The target is a flavin reductase from Actinomycetes.

Target sequence: MSVVTHVSDPRVVRATFAQVPSGVAALAATVDGIDHVLVASTFTVGVSLDPPLVMFAVQRTSSTWPRLRMADRIGISVLGTDQGELCRRLAGPDRAARLHGVPLERALDDAIFVRGASVWMGCRVHAEHPAGDHDVVVLEVVTLESDDDVDPLVFHGSRFRALD

Starting binder sequence: GLAEEFEEILDKKIEVWNSGISIEEFEDQMEELNEELEEVLEEAEEAGDEEALQEMKEALKDYLENFDNFLSPDQTPASVYYLLHQQ

A model of the two together, with the target as the first chain:
Amino acid sequence: MSVVTHVSDPRVVRATFAQVPSGVAALAATVDGIDHVLVASTFTVGVSLDPPLVMFAVQRTSSTWPRLRMADRIGISVLGTDQGELCRRLAGPDRAARLHGVPLERALDDAIFVRGASVWMGCRVHAEHPAGDHDVVVLEVVTLESDDDVDPLVFHGSRFRALD
Amino acid sequence: GLAEEFEEILDKKIEVWNSGISIEEFEDQMEELNEELEEVLEEAEEAGDEEALQEMKEALKDYLENFDNFLSPDQTPASVYYLLHQQ
């Protein structure tokens, strides 16, 4: 077996990471009357069971996370298989327009949830850790719900895919 | 110049982001634009055009401020992202 390729070639790093399939989560809340949303394909559950912890990674240069992190509660929506077009909008460069026309559920505790998603979690920030050019954000799950009839949106090969 | 070409490609990526095209068409156009971006960067590196490289870094920083992670639908190539963020 050839050993592993060294990480000196960034194209190999990205191609290798892209082979690992992931879900796609939208994280959203209202802060000071302004809605904020970001999308993460690095969202991971099962970081801890007691307390229930999840996590994601965000660029240190994000202009959204410094505002979103101020929310009392952050709504996490694991997007459904038919929500690829919506994901593009939620991740788009026009940050003020990201949520326009999006079917939302607004909670009293700042959290915003995307309707039609597969899983919803109301979370609060537990810890943040520097990790190279990103921060790893650990969040405690306070509320949760799922819709078993909605398959998740998959991100793989740098493209949106469906299960089956 | 090369910096202008690089910035023009980034502007086209913004236009594609804001278009109403299908997700499959979005992914295809983004892939093509990203290949062009890599080619222009490589050309500037081969030419030793330090002024263009610095201008490209500034344009890329401005572009990336619109996004929240490296592994995102933006699909900026790792070679472009990685090399322009190194010291």
């Amino acid at each position: 077996m050839s050993v592993v390729t060294h990480v000196s070639d960034p194209r190999v790093v990205r191609a290798t990471f892209a082979q690992v399939p992931s879900g796609v989560a939208a994280l959203a809340a209202t802060v000071d009357g302004i809605d904020h949303v970001l999308v993460a394909s690095t969202f991971t559950v099962g970081v801890s069971l007691d307390p229930p912890l999840v996590m994601f990674a965000v660029q240190r240069t994000s202009s959204t996370w410094p505002r979103l992190r101020m929310a009392d509660r952050i709504g996490i929506s694991v997007l459904g298989t038919d929500q690829g077009e919506l994901c593009r909008r939620l991740a788009g460069p026009d940050r003020a327009a990201r949520l326009h026309g999006v079917p939302l559920e607004r909670a009293l505790d700042d959290a915003i949830f995307v309707r039609g998603a597969s899983v919803w979690m109301g979370c609060r920030v537990h810890a943040e850790h520097p990790a190279g050019d990103h921060d790893v954000v650990v969040l405690e799950v306070v509320t949760l719900e799922s819709d078993d009839d909605v398959d998740p949106l998959v991100f793989h090969g740098s493209r949106f895919r469906a299960l089956d | 110049g090369l910096a202008e070409e690089f910035e023009e490609i980034l502007d086209k990526k913004i236009e594609v982001w804001n278009s109403g095209i299908s997700i499959e068409e979005f992914e295809d156009q983004m892939e093509e634009l990203n290949e062009e971006l890599e080619e222009v960067l490589e050309e500037a590196e081969e030419a030793g055009d330090e002024e263009a490289l610095q201008e490209m870094k500034e344009a890329l920083k401005d572009y990336l401020e619109n996004f929240d992670n490296f592994l995102s639908p933006d699909q900026t190539p790792a070679s472009v992202y990685y090399l322009l963020h190194q010291q």

Every structure and effect described here comes from computational prediction, judged at the binding interface, and none is measured.

We begin with Glu31Arg and Asp68Arg in the binder. Glu31 forms a salt bridge with the target's Arg159. Asp68, in a loop, lies against the target's Leu38 and Ser62, hydrogen-bonds to Gln59, Ser62 and Thr64, and pairs with Arg98. Are these mutations expected to increase affinity? No; a large decrease is expected, and the binder cannot be placed reliably. Both put positive charge opposite a target arginine, so repulsion is plausible, though their shares cannot be separated. The starting design remains our reference, the best design so far.

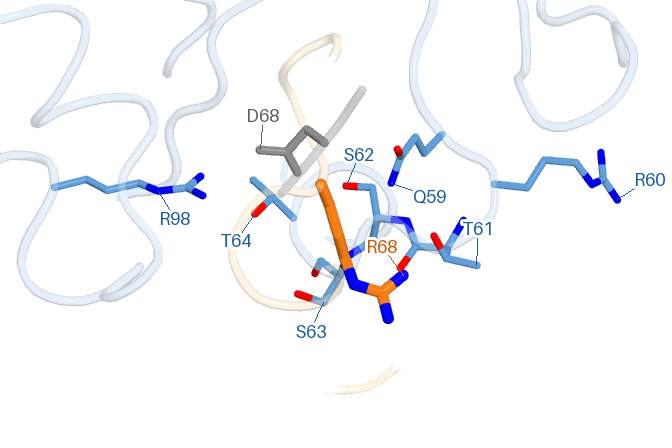
Asp68Arg, overlaid on the earlier pose near the target's Ser62, Thr64 and Arg98, with the old side chain gray, the new one orange and target residues blue. The close-ups each come from a single predicted structure, whose polar contacts are dashed; the description keeps to bonds found in a majority of the models.

Now take Asp68Met alone, replacing that same hydrogen-bonding, salt-bridging aspartate. Would you call it a gain or a loss for predicted binding? Seemingly a large loss, with no dependable bound arrangement. Methionine carries no charge, so repulsion is not needed to spoil this position. The site probably needs the short carboxylate, which can accept hydrogen bonds from serine and threonine while countering the target's Arg98. Asp68 stays.

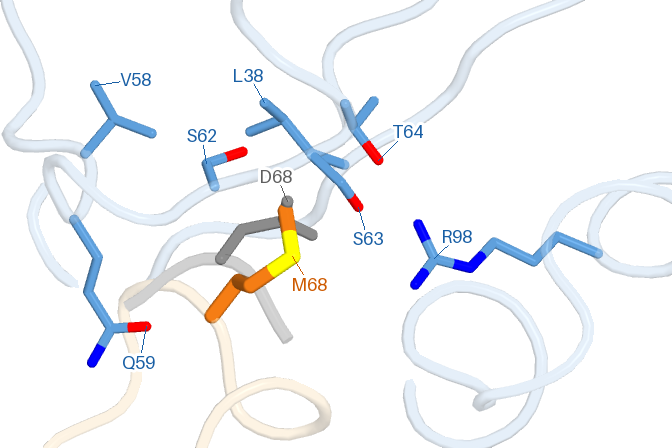
Asp68Met among the target's Leu38, Gln59, Ser62, Thr64 and Arg98.

Phe26, in the binder's second helix, rests against the target's Arg88. Is it true that Phe26Tyr would leave binding unaffected? No, predicted binding drops. Tyrosine still meets Arg88, and the binder's Trp17 even gains a hydrogen bond to that residue's backbone, so the contacts do not explain the loss. Perhaps the added hydroxyl is awkward to accommodate. We keep phenylalanine.

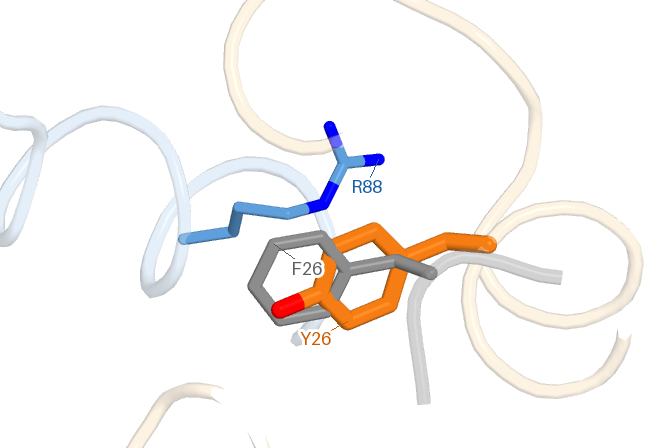
Phe26Tyr beside the target's Arg88.

Its neighbor Glu27 lies along the target's Arg159, forms a salt bridge with it, and hydrogen-bonds to the backbone of Phe160. Is Glu27Leu expected to raise affinity? No; little change is expected, and the reference stands. Leucine gives up the polar bonds but still leans on Arg159. Charge therefore seems dispensable here, perhaps because the binder's Asp28 and Glu31 also pair with that arginine.

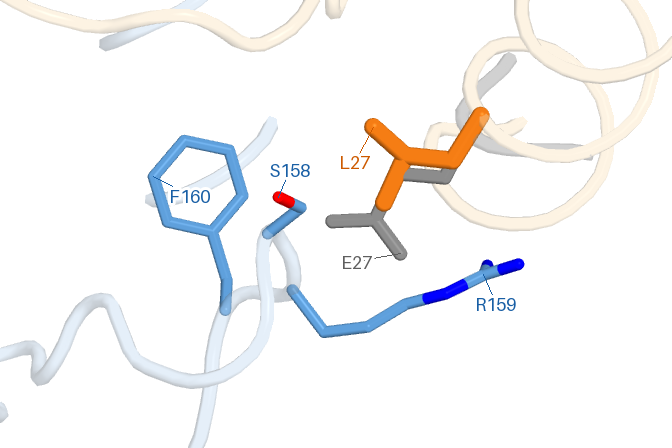
Glu27Leu with the target's Ser158, Arg159 and Phe160.

The next step combines Glu27His, at the same Arg159 contact, with Gln75Met, where the glutamine touches the target's Ser158. Gain or loss, in your view? Seemingly neither; the prediction is a wash, and neither mutation is kept. Histidine hydrogen-bonds to the target's Arg159 and sits against it and Phe160, while methionine still touches Ser158. Each may simply replace what it removes, though opposing effects could also cancel.

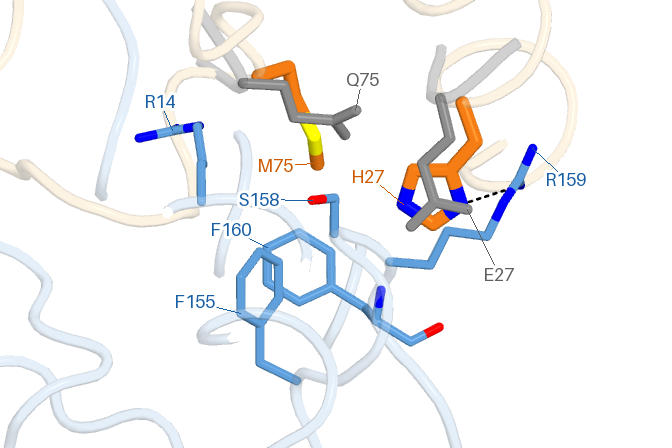
Glu27His and Gln75Met near the target's Arg14, Phe155, Ser158, Arg159 and Phe160.

Suppose Glu27His comes with Ile14Lys instead. Ile14, in the binder's first helix, covers the target's Pro93. Would this pair leave binding as it is? No, it is predicted to fall. Lysine finds no lasting partner, and histidine retains only its packing against Arg159, although the binder's Phe70 gains a backbone hydrogen bond to the target's Arg14. Since histidine was tolerated a step ago, suspicion falls on losing the nonpolar cover over Pro93, but Ile14Lys is not tested alone. Both are dropped.

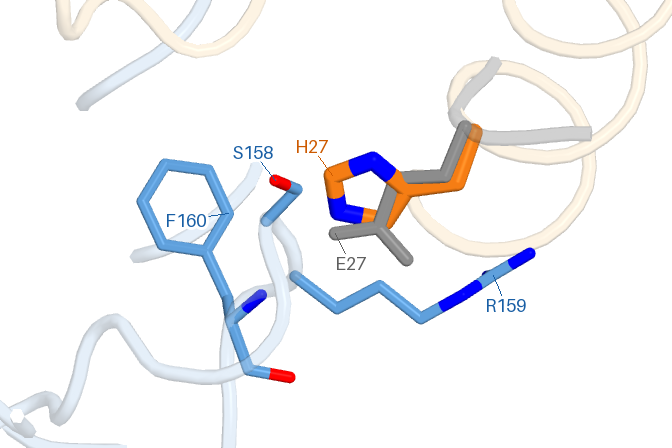
Glu27His beside the target's Ser158, Arg159 and Phe160.

Consider Asn66Thr with Thr76Val. Asn66 touches the target's Pro93 and bonds through its backbone to Arg98; the backbone of Thr76 bonds to the target's Arg14. Should we expect higher affinity? No; a decrease is expected, so the reference holds. Thr66 keeps Pro93 but bonds to Arg95 instead, and Val76 only grazes Arg14. The binder's Asp68 also shifts from the target's Leu38 and Gln59 toward Ser63 and Thr64. Both new side chains branch close to the backbone, and either might disturb its local shape.

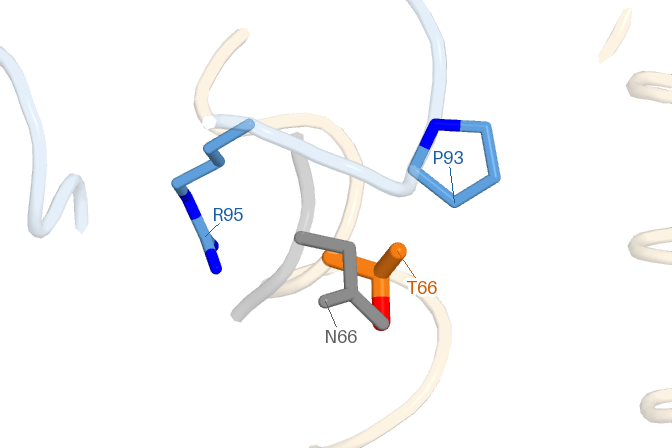
Asn66Thr near the target's Pro93 and Arg95.

What about Ser22Tyr with Phe67Tyr? The binder's Ser22 just brushes the target's Glu85 and Arg88, while Phe67 sits against Pro93. Is this a gain or a loss? Seemingly a heavy loss in predicted binding, with no trustworthy placement, and we discard both. Extra bulk at position 22 or a poorly accommodated hydroxyl at 67 could be responsible; we cannot tell which.

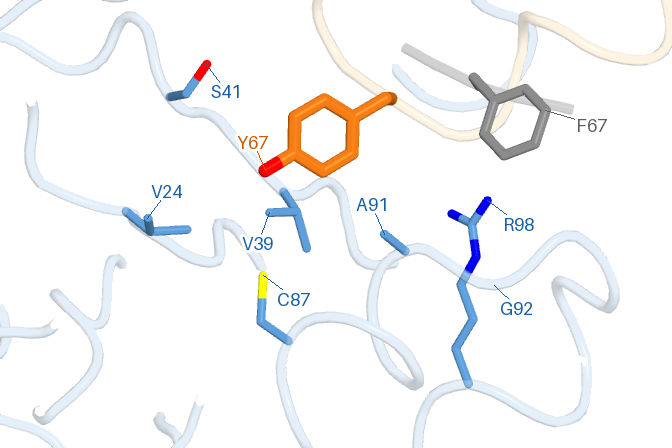
Phe67Tyr with the target's Val24, Val39, Cys87, Ala91, Gly92 and Arg98.

Return to Glu27, with its salt bridge to the target's Arg159 and hydrogen bond to Phe160. Is it true that Glu27Phe would make no difference? No, predicted binding rises, and this becomes the reference. The ring lies across the target's Ser158, Arg159 and Phe160. Elsewhere, the binder's Glu24 picks up a salt bridge to Arg159, and its His85 meets the target's Asp133. A broad aromatic face suits both arginine and phenylalanine, and may cover them better than the smaller leucine or more polar histidine.

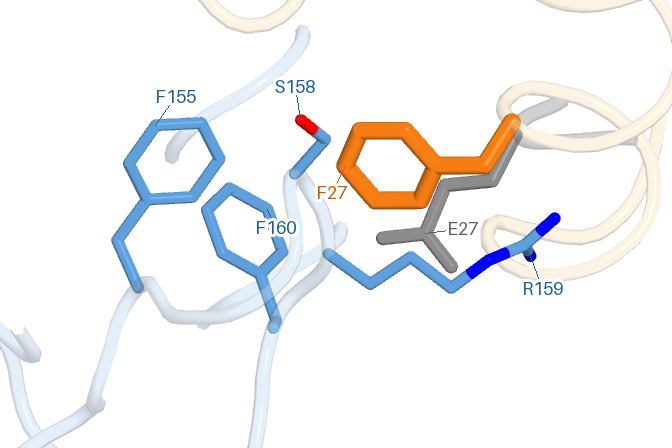
Glu27Phe with the target's Phe155, Ser158, Arg159 and Phe160.

On this new reference, try Leu71Ser and Tyr81Gln. Leu71 lightly contacts the target's Arg14, Ser41, Thr42 and Phe155, and Tyr81 hydrogen-bonds to its Gln59. Is affinity expected to increase? No; a steep decrease is expected, and the model finds no convincing complex. Both mutations trade a sizable, largely nonpolar side chain for a smaller polar one, which might cost packing at the interface or within the binder. Neither is retained.

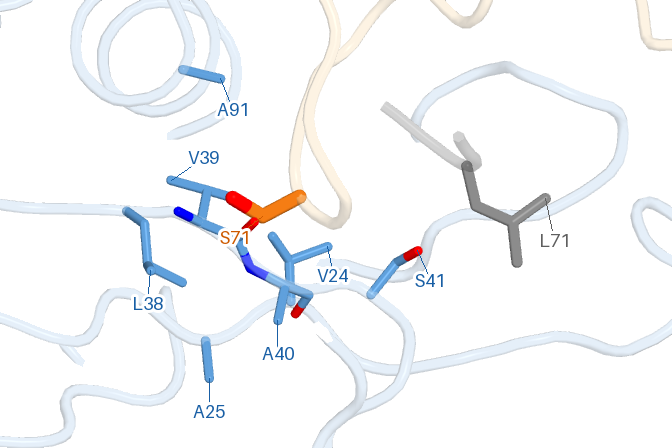
Leu71Ser, overlaid on the earlier pose near the target's Val24, Val39, Ala40, Ser41 and Ala91.

Now combine Asp28Val, Tyr81Lys and Tyr82Gln. The old residues respectively pair with the target's Arg159, hydrogen-bond to Gln59 and rest on Pro10. Which way would you say binding goes? Seemingly far down in the prediction, with the binder's position left uncertain. A salt bridge and two aromatic rings disappear together, and lysine adds positive charge near an arginine-rich surface. Any of these could matter, and the reference is unchanged.

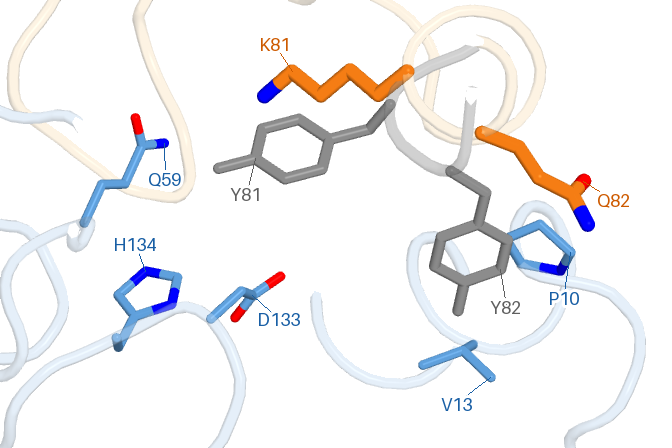
Tyr81Lys and Tyr82Gln near the target's Pro10, Val13, Gln59, Asp133 and His134.

In the reference, the binder's Asn66 touches the target's Pro93 and hydrogen-bonds to Arg95 and, through its backbone, Arg98. Would Asn66Trp leave binding unaffected? No, modelled binding drops, and asparagine stays. Tryptophan keeps only Pro93. The binder's Ile14 loses that proline, and Asp68 loses the target's Leu38 and Gln59, despite new bonds elsewhere to Arg88 and Arg95. Asp68 lost the same partners in the threonine variant, suggesting that asparagine helps position the adjoining loop.

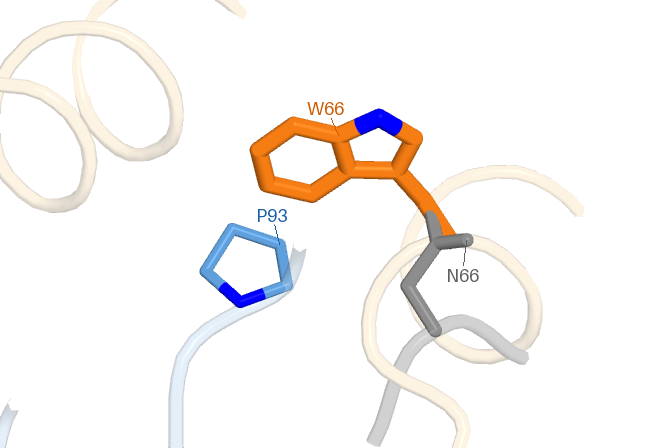
Asn66Trp at the target's Pro93, with the old binder overlaid on the new pose.

Take Ile21Asp, Asp68Tyr and Tyr82Phe together. Ile21 bonds through its backbone to the target's Arg88, Asp68 holds its polar network around Ser62 and Arg98, and Tyr82 rests on Pro10. Do we expect greater affinity? No; a large decrease is expected, with no reliable docking, so all are set aside. Removing Asp68 is the natural suspect, given the methionine result, but the other mutations may contribute.

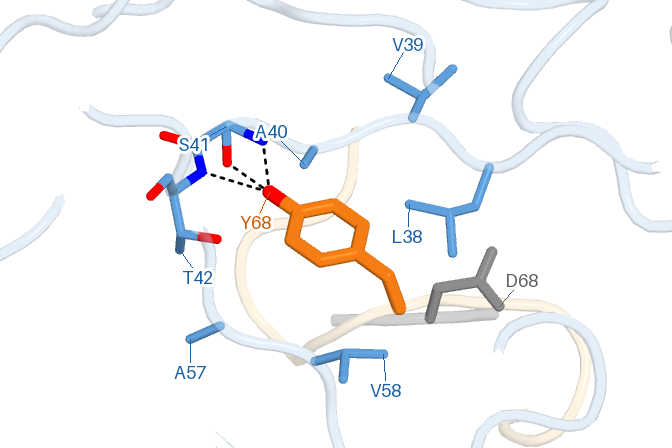
Asp68Tyr near the target's Leu38, Val39, Ala40, Ser41, Thr42 and Ala57.

Here are Leu64Ile, Pro73Met and Ala78Pro. In the reference, Leu64 skims the target's Gln59, Pro73 touches Ala91, and Ala78 touches Pro10. Would you judge this a gain or a loss? Seemingly a gain in predicted binding, and all three enter the reference. Ile64 makes a backbone hydrogen bond to the target's Gln59, Met73 reaches Cys87, Arg88 and Phe160, and Pro78 meets Pro10 and Arg14. The binder's Asp68 adds a salt bridge to Arg95, while some contacts elsewhere lapse. Broader nonpolar packing may help, but no single mutation can claim the credit.

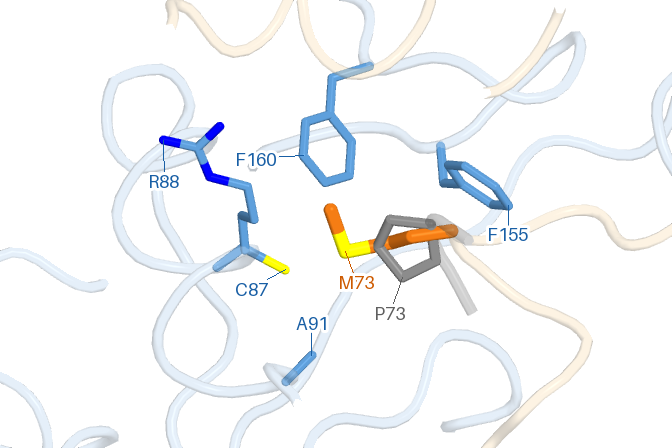
Pro73Met with the target's Cys87, Arg88, Ala91, Phe155 and Phe160.

Next come Tyr81Trp and Tyr82Met. Tyr81 now has no consistent target partner, and Tyr82 still rests on the target's Pro10. Is it true that binding would be unaffected? No, it is predicted to rise, and both are kept. Trp81 likewise lacks a regular partner, and Met82 keeps Pro10, so their own contacts do not explain the gain. The effect may be indirect: the binder's Ile23, Phe67 and Asn69 gain packing on the target's Arg88, Gly92 and Val39, respectively, while backbone bonds to Gln59 disappear.

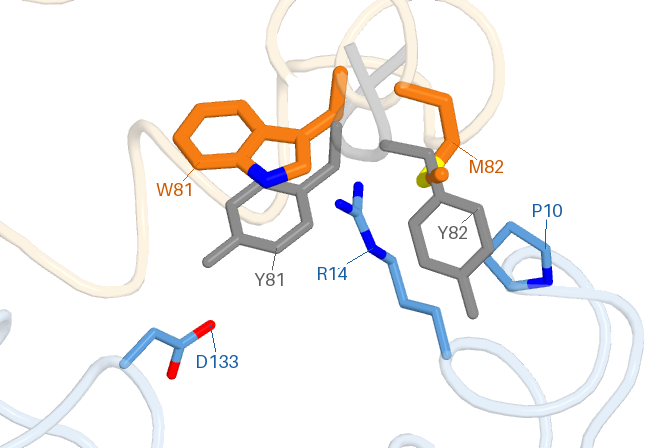
Tyr81Trp and Tyr82Met near the target's Pro10, Arg14 and Asp133.

This is the best design overall, carrying Glu27Phe, Leu64Ile, Pro73Met, Ala78Pro, Tyr81Trp and Tyr82Met. Its predicted binding is far better than at the start, and its interface is modelled with confidence.

Final binder sequence: GLAEEFEEILDKKIEVWNSGISIEEFFDQMEELNEELEEVLEEAEEAGDEEALQEMKEALKDYIENFDNFLSMDQTPPSVWMLLHQQ

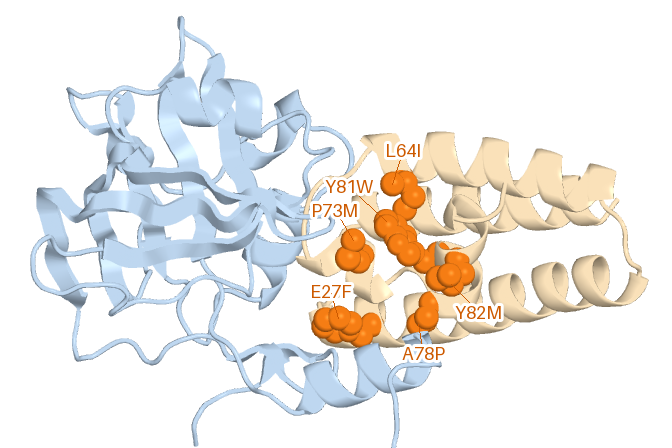
The final complex, with the target pale blue, the binder pale orange and side chains that differ from the start as orange spheres.

So what does this target want? The predictions favor acidic partners for its arginines, most clearly the binder's Asp68 facing Arg95 and Arg98, with Asp28 and Glu31 facing Arg159. They also favor nonpolar cover: phenylalanine at binder position 27 over the target's Arg159 and Phe160; Ile23 and Phe26 against Arg88; and Ile14, Trp17 and Phe67 around Pro93, with Asn66 preserved alongside.

In the final model, the binder's Phe70 nestles among the target's Val24, Val39, Cys87, Phe155 and Phe160, Leu71 meets Arg88 and Ala91, and Met73 now touches Gln59. This stretch changes partners between models, so its nonpolar character is a safer lesson than its exact placement. The binder's Pro78 and Met82 cover the target's Pro10.

The predictions argue against replacing Asp68, adding a hydroxyl to Phe26, or putting tryptophan at 66. More tentatively, because these mutations come in groups, they discourage positive charge opposite the target's arginines and polar replacements for the binder's Ile14, Leu71 or the aromatic residue at 81.